User: The target is glutaredoxin from Micrococcaceae.

Target sequence: MALEVTVHTKDACGECVKTKNALNLRQVPHQTIHVADDQVEKIEQLRDIAEQMGVGATMPFVQVIDTTTGEAEQWFGHRPDKIVEHITTKRSRKQS

Starting binder: SYSFEDLAEKVSASQESLDDFADAVERGEVTIRTEEDAERAADKFVEFRDANDNPATAEQWENLHNFLKSYGASDKVLDRFFRIVFRKLA

Folding the sequences together gives this model.
């Protein structure tokens, strides 16, 4: 089983640091995409995604794709509950 | 003083132990902001500690350090936390 985890970050983002540290501690490989303040189109795309989800576009933005099933999850902010539910739990379920 | 290599060699703790402890920090069950917190947090780590054939590596101990720092622990608090863990389990 392989999860593709992508973390979108911005400058001066403590929540981004918490998310990356949580993933690193759990040895979760992930790609980081830095969104610079002048990338106006990318920022607007993220705001549109957050609006469609009914949430605020507070960084980080995290995407998880299960490459075996094609299932995808995404969220904004540092969400340890989502990390457990969609990353840590999926990695461990193969053992039972 | 200790190093992350010393922790990996001398503190028998599984990777799962570090994960369980980190979960408690994220749930707010463990606070790691003051030196007084460091002793209570170390006692909690001892409760979660389990040794098995999958021990935490030096890199994982360093990752725990960085994780705790993101939850507000100063370098001084972290030093105290890890010294207490080392003293109790090494």
């Amino acid at each position: 089983m392989a999860l593709e985890v992508t973390v979108h970050t911005k400058d001066a983002c403590g929540e981004c640091v918490k998310t990356k540290n949580a993933l690193n501690l759990r040895q979760v490989p992930h790609q980081t995409i830095h969104v610079a303040d002048d990338q106006v189109e990318k920022i607007e795309q993220l705001r549109d995604i957050a609006e469609q989800m009914g949430v605020g576009a507070t960084m980080p933005f995290v995407q998880v794709i299960d490459t075996t099933t094609g299932e995808a999850e995404q969220w904004f902010g540092h969400r340890p509950d989502k990390i457990v539910e969609h990353i840590t739990t999926k990695r461990s379920r193969k053992q039972s | 003083s200790y190093s992350f290599e010393d922790l990996a060699e001398k503190v028998s703790a599984s990777q799962e132990s570090l994960d369980d402890f980190a979960d408690a920090v994220e749930r707010g069950e463990v606070t790691i902001r003051t030196e007084e917190d460091a002793e209570r947090a170390a006692d909690k780590f001892v409760e979660f500690r389990d040794a098995n054939d999958n021990p935490a590596t030096a890199e994982q101990w360093e990752n725990l350090h960085n994780f705790l720092k993101s939850y507000g622990a100063s370098d001084k608090v972290l030093d105290r936390f890890f010294r207490i863990v080392f003293r109790k389990l090494a």

Expert: All structures and effects described here come from computation, and none from experiment.

User: What does changing the binder's Glu26 to Lys do in the first round?

Expert: It causes a large predicted loss. Glu26, in helix 2, forms a salt bridge with target Arg26 and rests against target Pro80. The variant has no reliable pose, plausibly because lysine puts a positive charge beside that arginine.

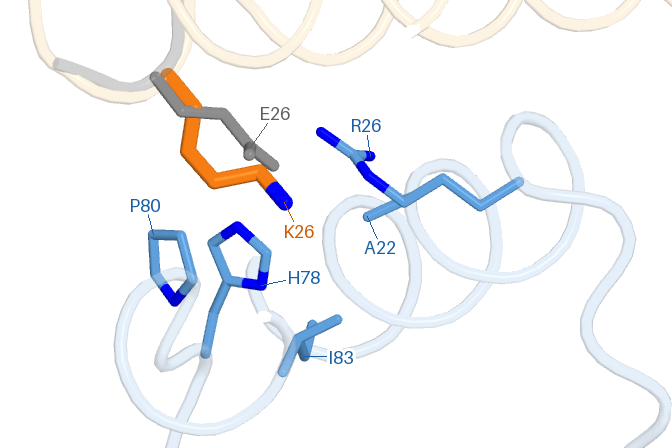
Glu26 to Lys overlaid on the earlier pose, with the old side chain gray, the new one orange and target residues, including Arg26 and Pro80, blue. Dashes in these pictures mark polar contacts in a single prediction; a bond that most other predictions lack is treated as absent in the text.

User: What about Leu64 to Lys?

Expert: That is predicted to impair binding severely. Leu64, in helix 4, touches target Leu25, and with lysine the binder cannot be placed with confidence. A charge probably suits this nonpolar contact poorly.

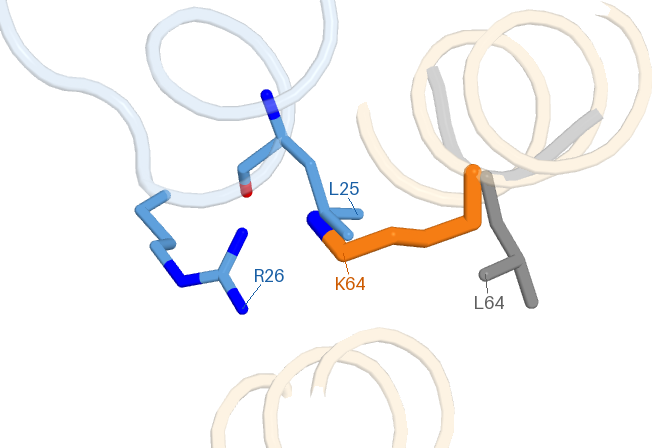
Leu64 to Lys overlaid on the earlier pose, near target Leu25 and Arg26.

User: And Glu26 to Gln with Gln60 to His?

Expert: Together they bring a large predicted loss and an uncertain pose. Glutamine lacks the charge that pairs with target Arg26, while histidine replaces a helix 4 residue lying against target Gln27. This round cannot separate their effects.

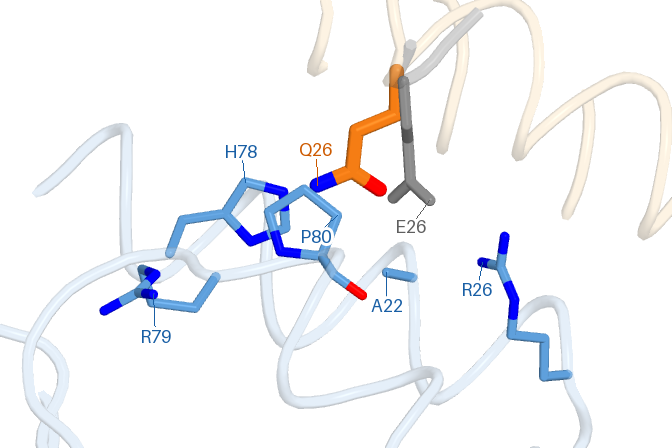
Glu26 to Gln overlaid on the earlier pose, near target Arg26 and Pro80.

User: How does Phe67 to Glu fare?

Expert: The predicted loss is large. Phe67, in helix 4, covers target Ala22 and Leu25. No dependable pose emerges with glutamate, likely because burying a carboxylate against nonpolar side chains is costly.

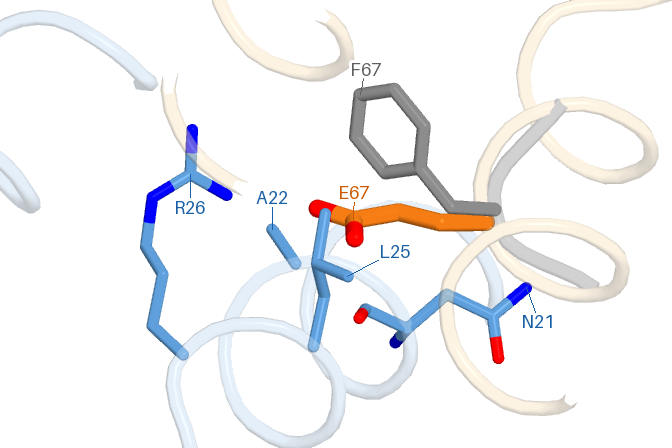
Phe67 to Glu overlaid on the earlier pose, near target Ala22 and Leu25.

User: And Phe67 to Val?

Expert: It is predicted to impair binding, though less severely. The pose is again uncertain. Valine is nonpolar but may be too short to cover target Ala22 and Leu25. The starting binder remains the best design so far.

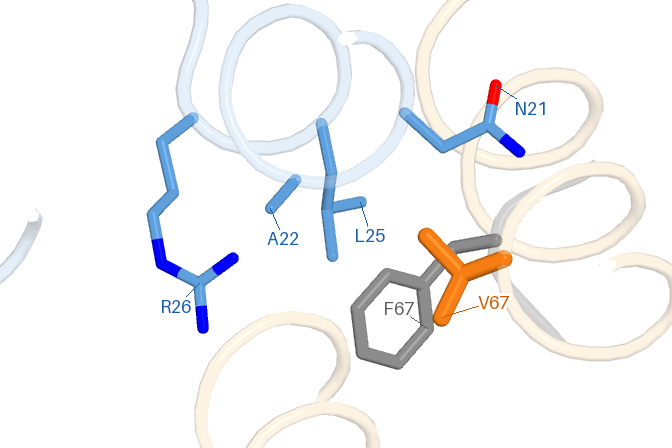
Phe67 to Val, with target Asn21, Ala22 and Leu25.

User: What happens with Gln60 to Leu?

Expert: A large predicted gain makes this the best design so far. Glutamine touches only target Gln27, whereas leucine also reaches target Leu25. A less flexible side chain that sheds water more easily may settle better against this surface.

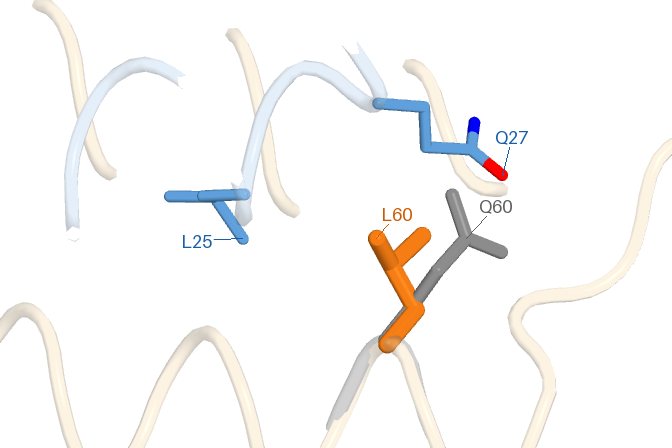
Gln60 to Leu, with target Leu25 and Gln27.

User: What about Ala13 to Val with Asp19 to Glu?

Expert: The pair is predicted to impair binding greatly. Binder position 13, in a loop, has no lasting target contact either way. In the best design so far, Asp19 in helix 2 forms a salt bridge with target Arg26; glutamate merely rests against that arginine.

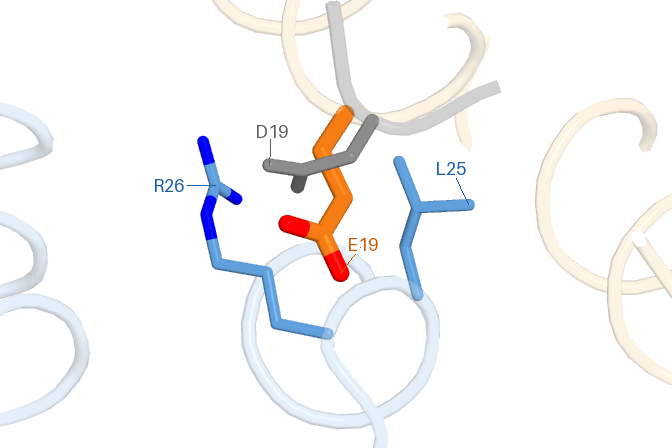
Asp19 to Glu, with target Leu25 and Arg26.

User: And Asp19 to Glu with Asp23 to Asn?

Expert: This gives a large predicted loss, with no trustworthy pose. Both helix 2 aspartates pair with target Arg26, so lengthening one and neutralizing the other may disrupt the acidic cluster around it.

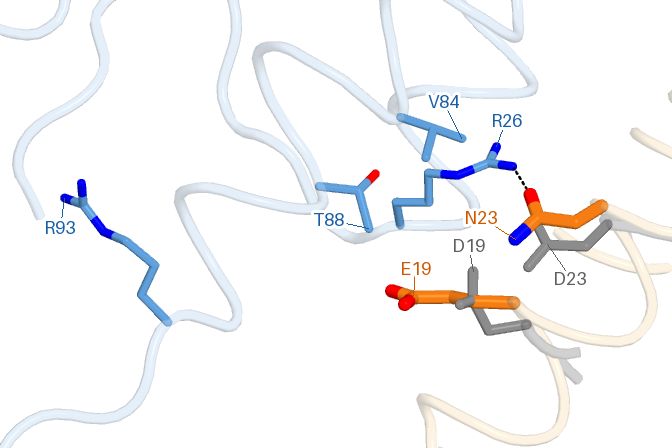
Asp19 to Glu and Asp23 to Asn, with target Arg26, Val84 and Thr88.

User: What does Asp19 to Glu do alone?

Expert: It suffices for a large predicted loss, and the pose is unresolved. Since the charge is unchanged, the bridge to target Arg26 probably depends on aspartate's shorter reach. The binder keeps Asp19.

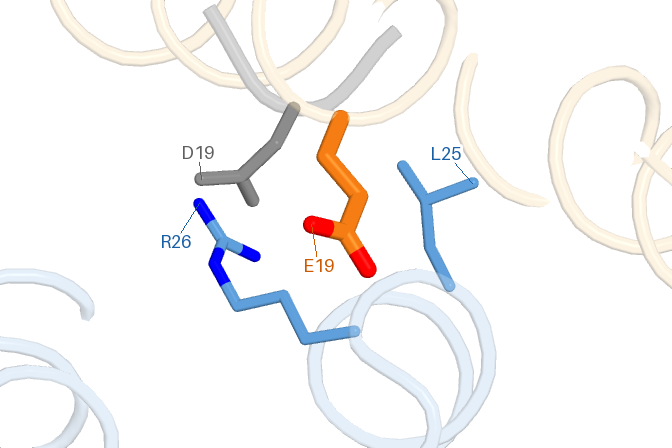
Asp19 to Glu, beside target Leu25 and Arg26.

User: How about Thr31 to Asp?

Expert: Predicted binding is essentially unchanged, so the change is dropped. Neither residue at this loop position holds a target contact. Binder Gln15 gains contacts with target Leu25, Arg26 and Gln27, without evident benefit.

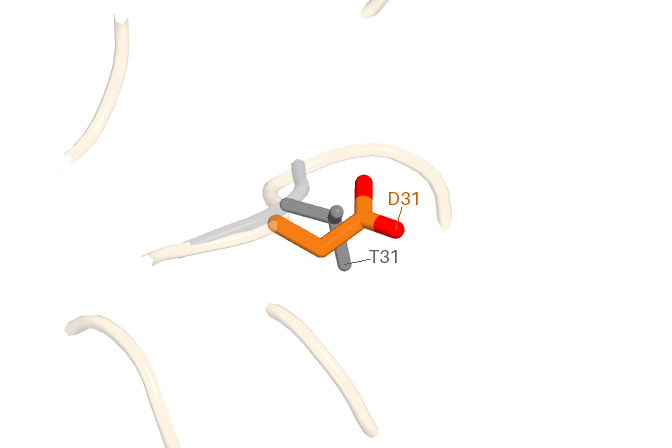
Thr31 to Asp, with no target residue close enough to draw.

User: What comes of Leu64 to Val?

Expert: It is predicted to improve binding and joins Leu60 in the best design so far. Valine still touches target Leu25, though binder Leu60 no longer does. Binder Gln15 gains a hydrogen bond to the backbone of target Arg26 and contact with target Gln27. The smaller nonpolar side chain may let the helices settle differently.

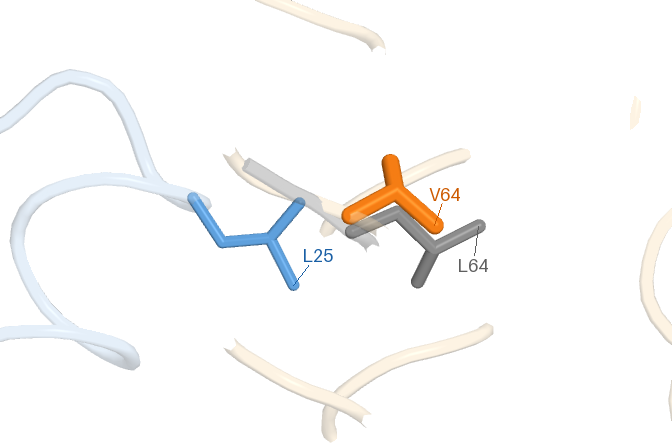
Leu64 to Val, with target Leu25.

User: And Asp23 to Glu with Phe48 to Ile?

Expert: The result is a predicted gain, and both changes carry forward. Binder residue 23 trades its salt bridge with target Arg26 for contact with target Val84, while residue 48, in helix 3, has no persistent target contact before or after.

Elsewhere, binder Ala22 meets target Leu25 and binder Ser70 hydrogen-bonds to target Asn21. Binder Asp19 loses its bridge to target Arg26, and Gln15 loses the contacts it just gained. The interface seems to shift, but neither change can be credited alone.

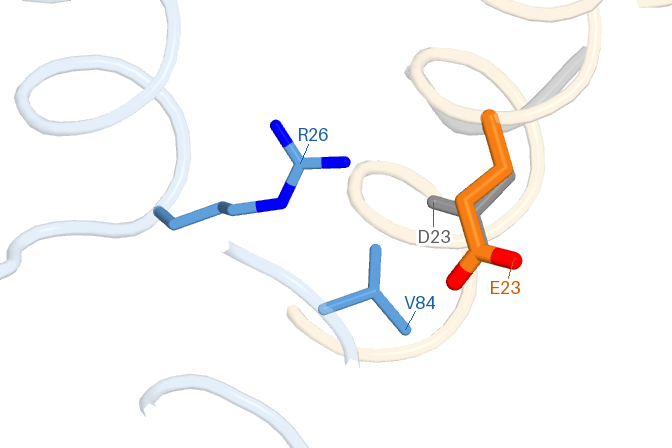
Asp23 to Glu, with target Arg26 and Val84.

User: What about Glu23 to Gln with Ser70 to Thr?

Expert: This round is a predicted loss. Glutamine still touches target Val84. Threonine, in helix 4, stays against target Lys18 but lacks serine's hydrogen bond to target Asn21. The binder's Gln15 loses hydrogen bonds and its Ala22 leaves target Leu25, which may outweigh new contacts made by its Leu18 and Asp19. Either change could be responsible.

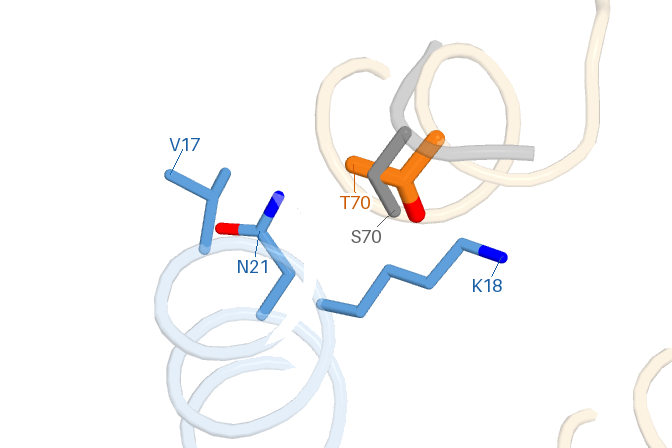
Ser70 to Thr, with target Val17, Lys18 and Asn21.

User: How does Phe67 to His fare?

Expert: It is predicted to impair binding sharply. Phenylalanine now lies against target Asn21, Ala22 and Leu25, and histidine keeps only the latter two. Its smaller, more polar ring probably covers this patch less well.

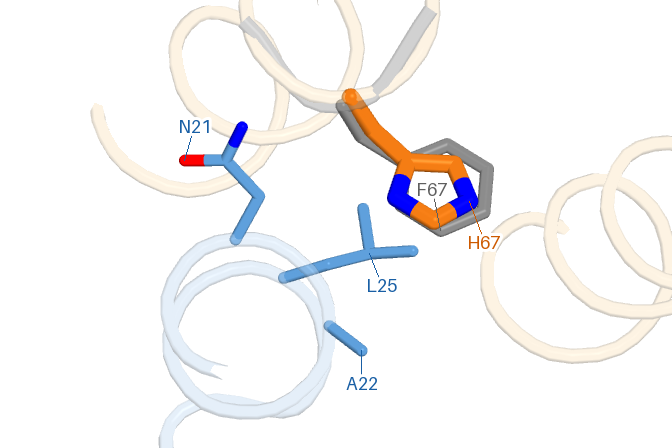
Phe67 to His, with target Asn21, Ala22 and Leu25.

User: And Ala51 to Gly?

Expert: There is no appreciable predicted difference. This loop position makes no regular target contact with either residue, and alanine stays.

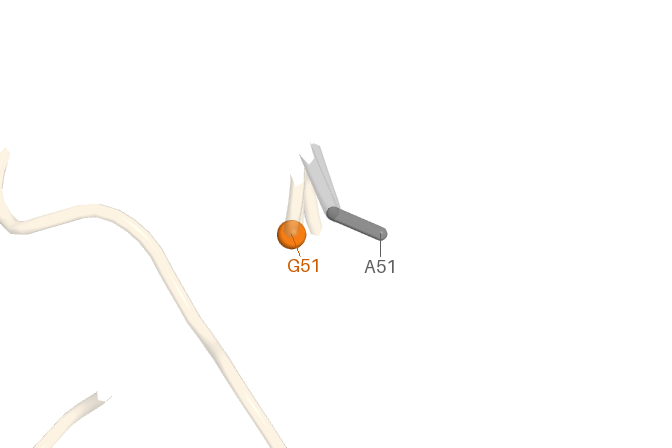
Ala51 to Gly, with no target residue near enough to show.

User: What about Glu26 to Thr with Phe67 to Leu?

Expert: A large predicted loss follows, with no clear pose. Threonine cannot form the salt bridge to target Arg26, and leucine offers less surface to target Asn21, Ala22 and Leu25. Either or both could matter.

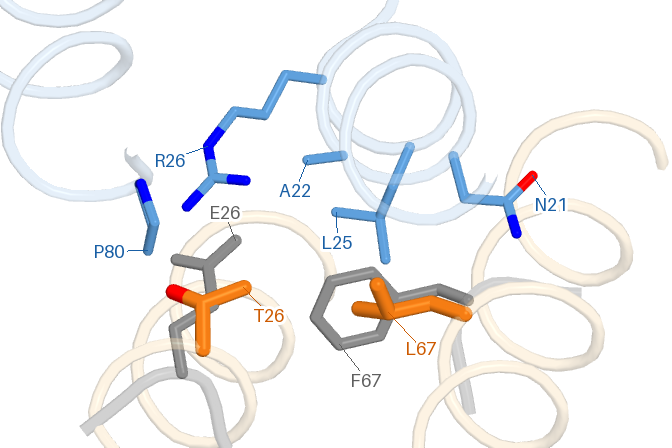
Glu26 to Thr and Phe67 to Leu overlaid on the earlier pose, near target Ala22, Leu25, Arg26 and Pro80.

User: What does Leu60 to His do?

Expert: Predicted binding stays about level, so leucine remains. Histidine keeps the contact with target Gln27 and adds a hydrogen bond to it, perhaps offsetting its greater polarity. This tolerance hints that Glu26 to Gln drove the third round's loss, although the surrounding sequence differs.

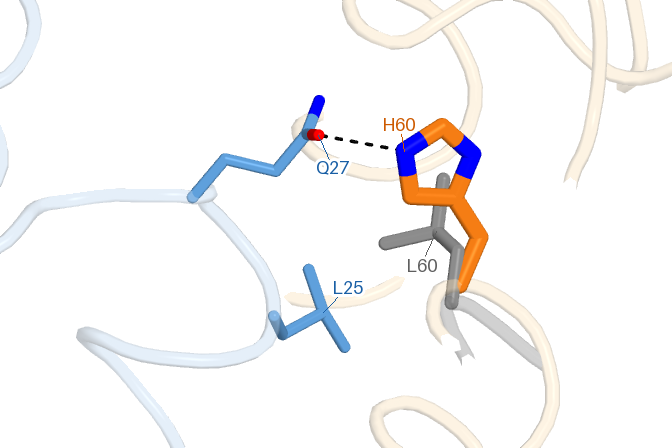
Leu60 to His, with target Leu25 and Gln27.

User: Which design is best overall?

Expert: The one combining Asp23 to Glu, Phe48 to Ile, Gln60 to Leu and Leu64 to Val. It shows a large predicted gain over the start, with a confidently modelled interface.

Final binder: SYSFEDLAEKVSASQESLDDFAEAVERGEVTIRTEEDAERAADKFVEIRDANDNPATAELWENVHNFLKSYGASDKVLDRFFRIVFRKLA

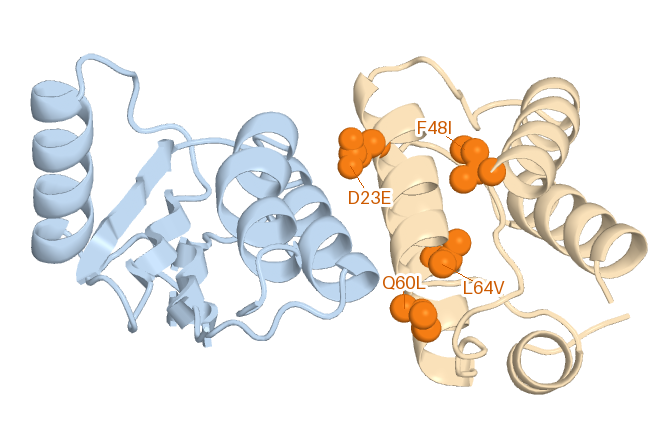
The final complex, with the target pale blue, the binder pale orange and side chains that differ from the start as orange spheres.

User: What does this target want from a binder?

Expert: The predictions favor nonpolar cover for target Ala22 and Leu25. On the binder, that means phenylalanine at 67 and a nonpolar residue at 64, where valine outdoes leucine. At 60, facing target Gln27, leucine beats glutamine, and histidine does about as well as leucine.

They also favor well-placed acids: binder Glu26 against target Arg26, and the short Asp19, which ends up paired with target Arg91. Binder Glu23, against target Val84, is supported only in combination with Ile48. Hydrogen bonds from binder Gln15, Asn63, Ser70, Tyr71 and the Asn66 backbone complete the modelled interface, though none of these positions is tested alone.

The changes to avoid on the binder are a charge at 64 or 67, a smaller side chain at 67, removal of the acid at 26, and lengthening of the one at 19. Loop changes at 31 and 51 offer no predicted benefit.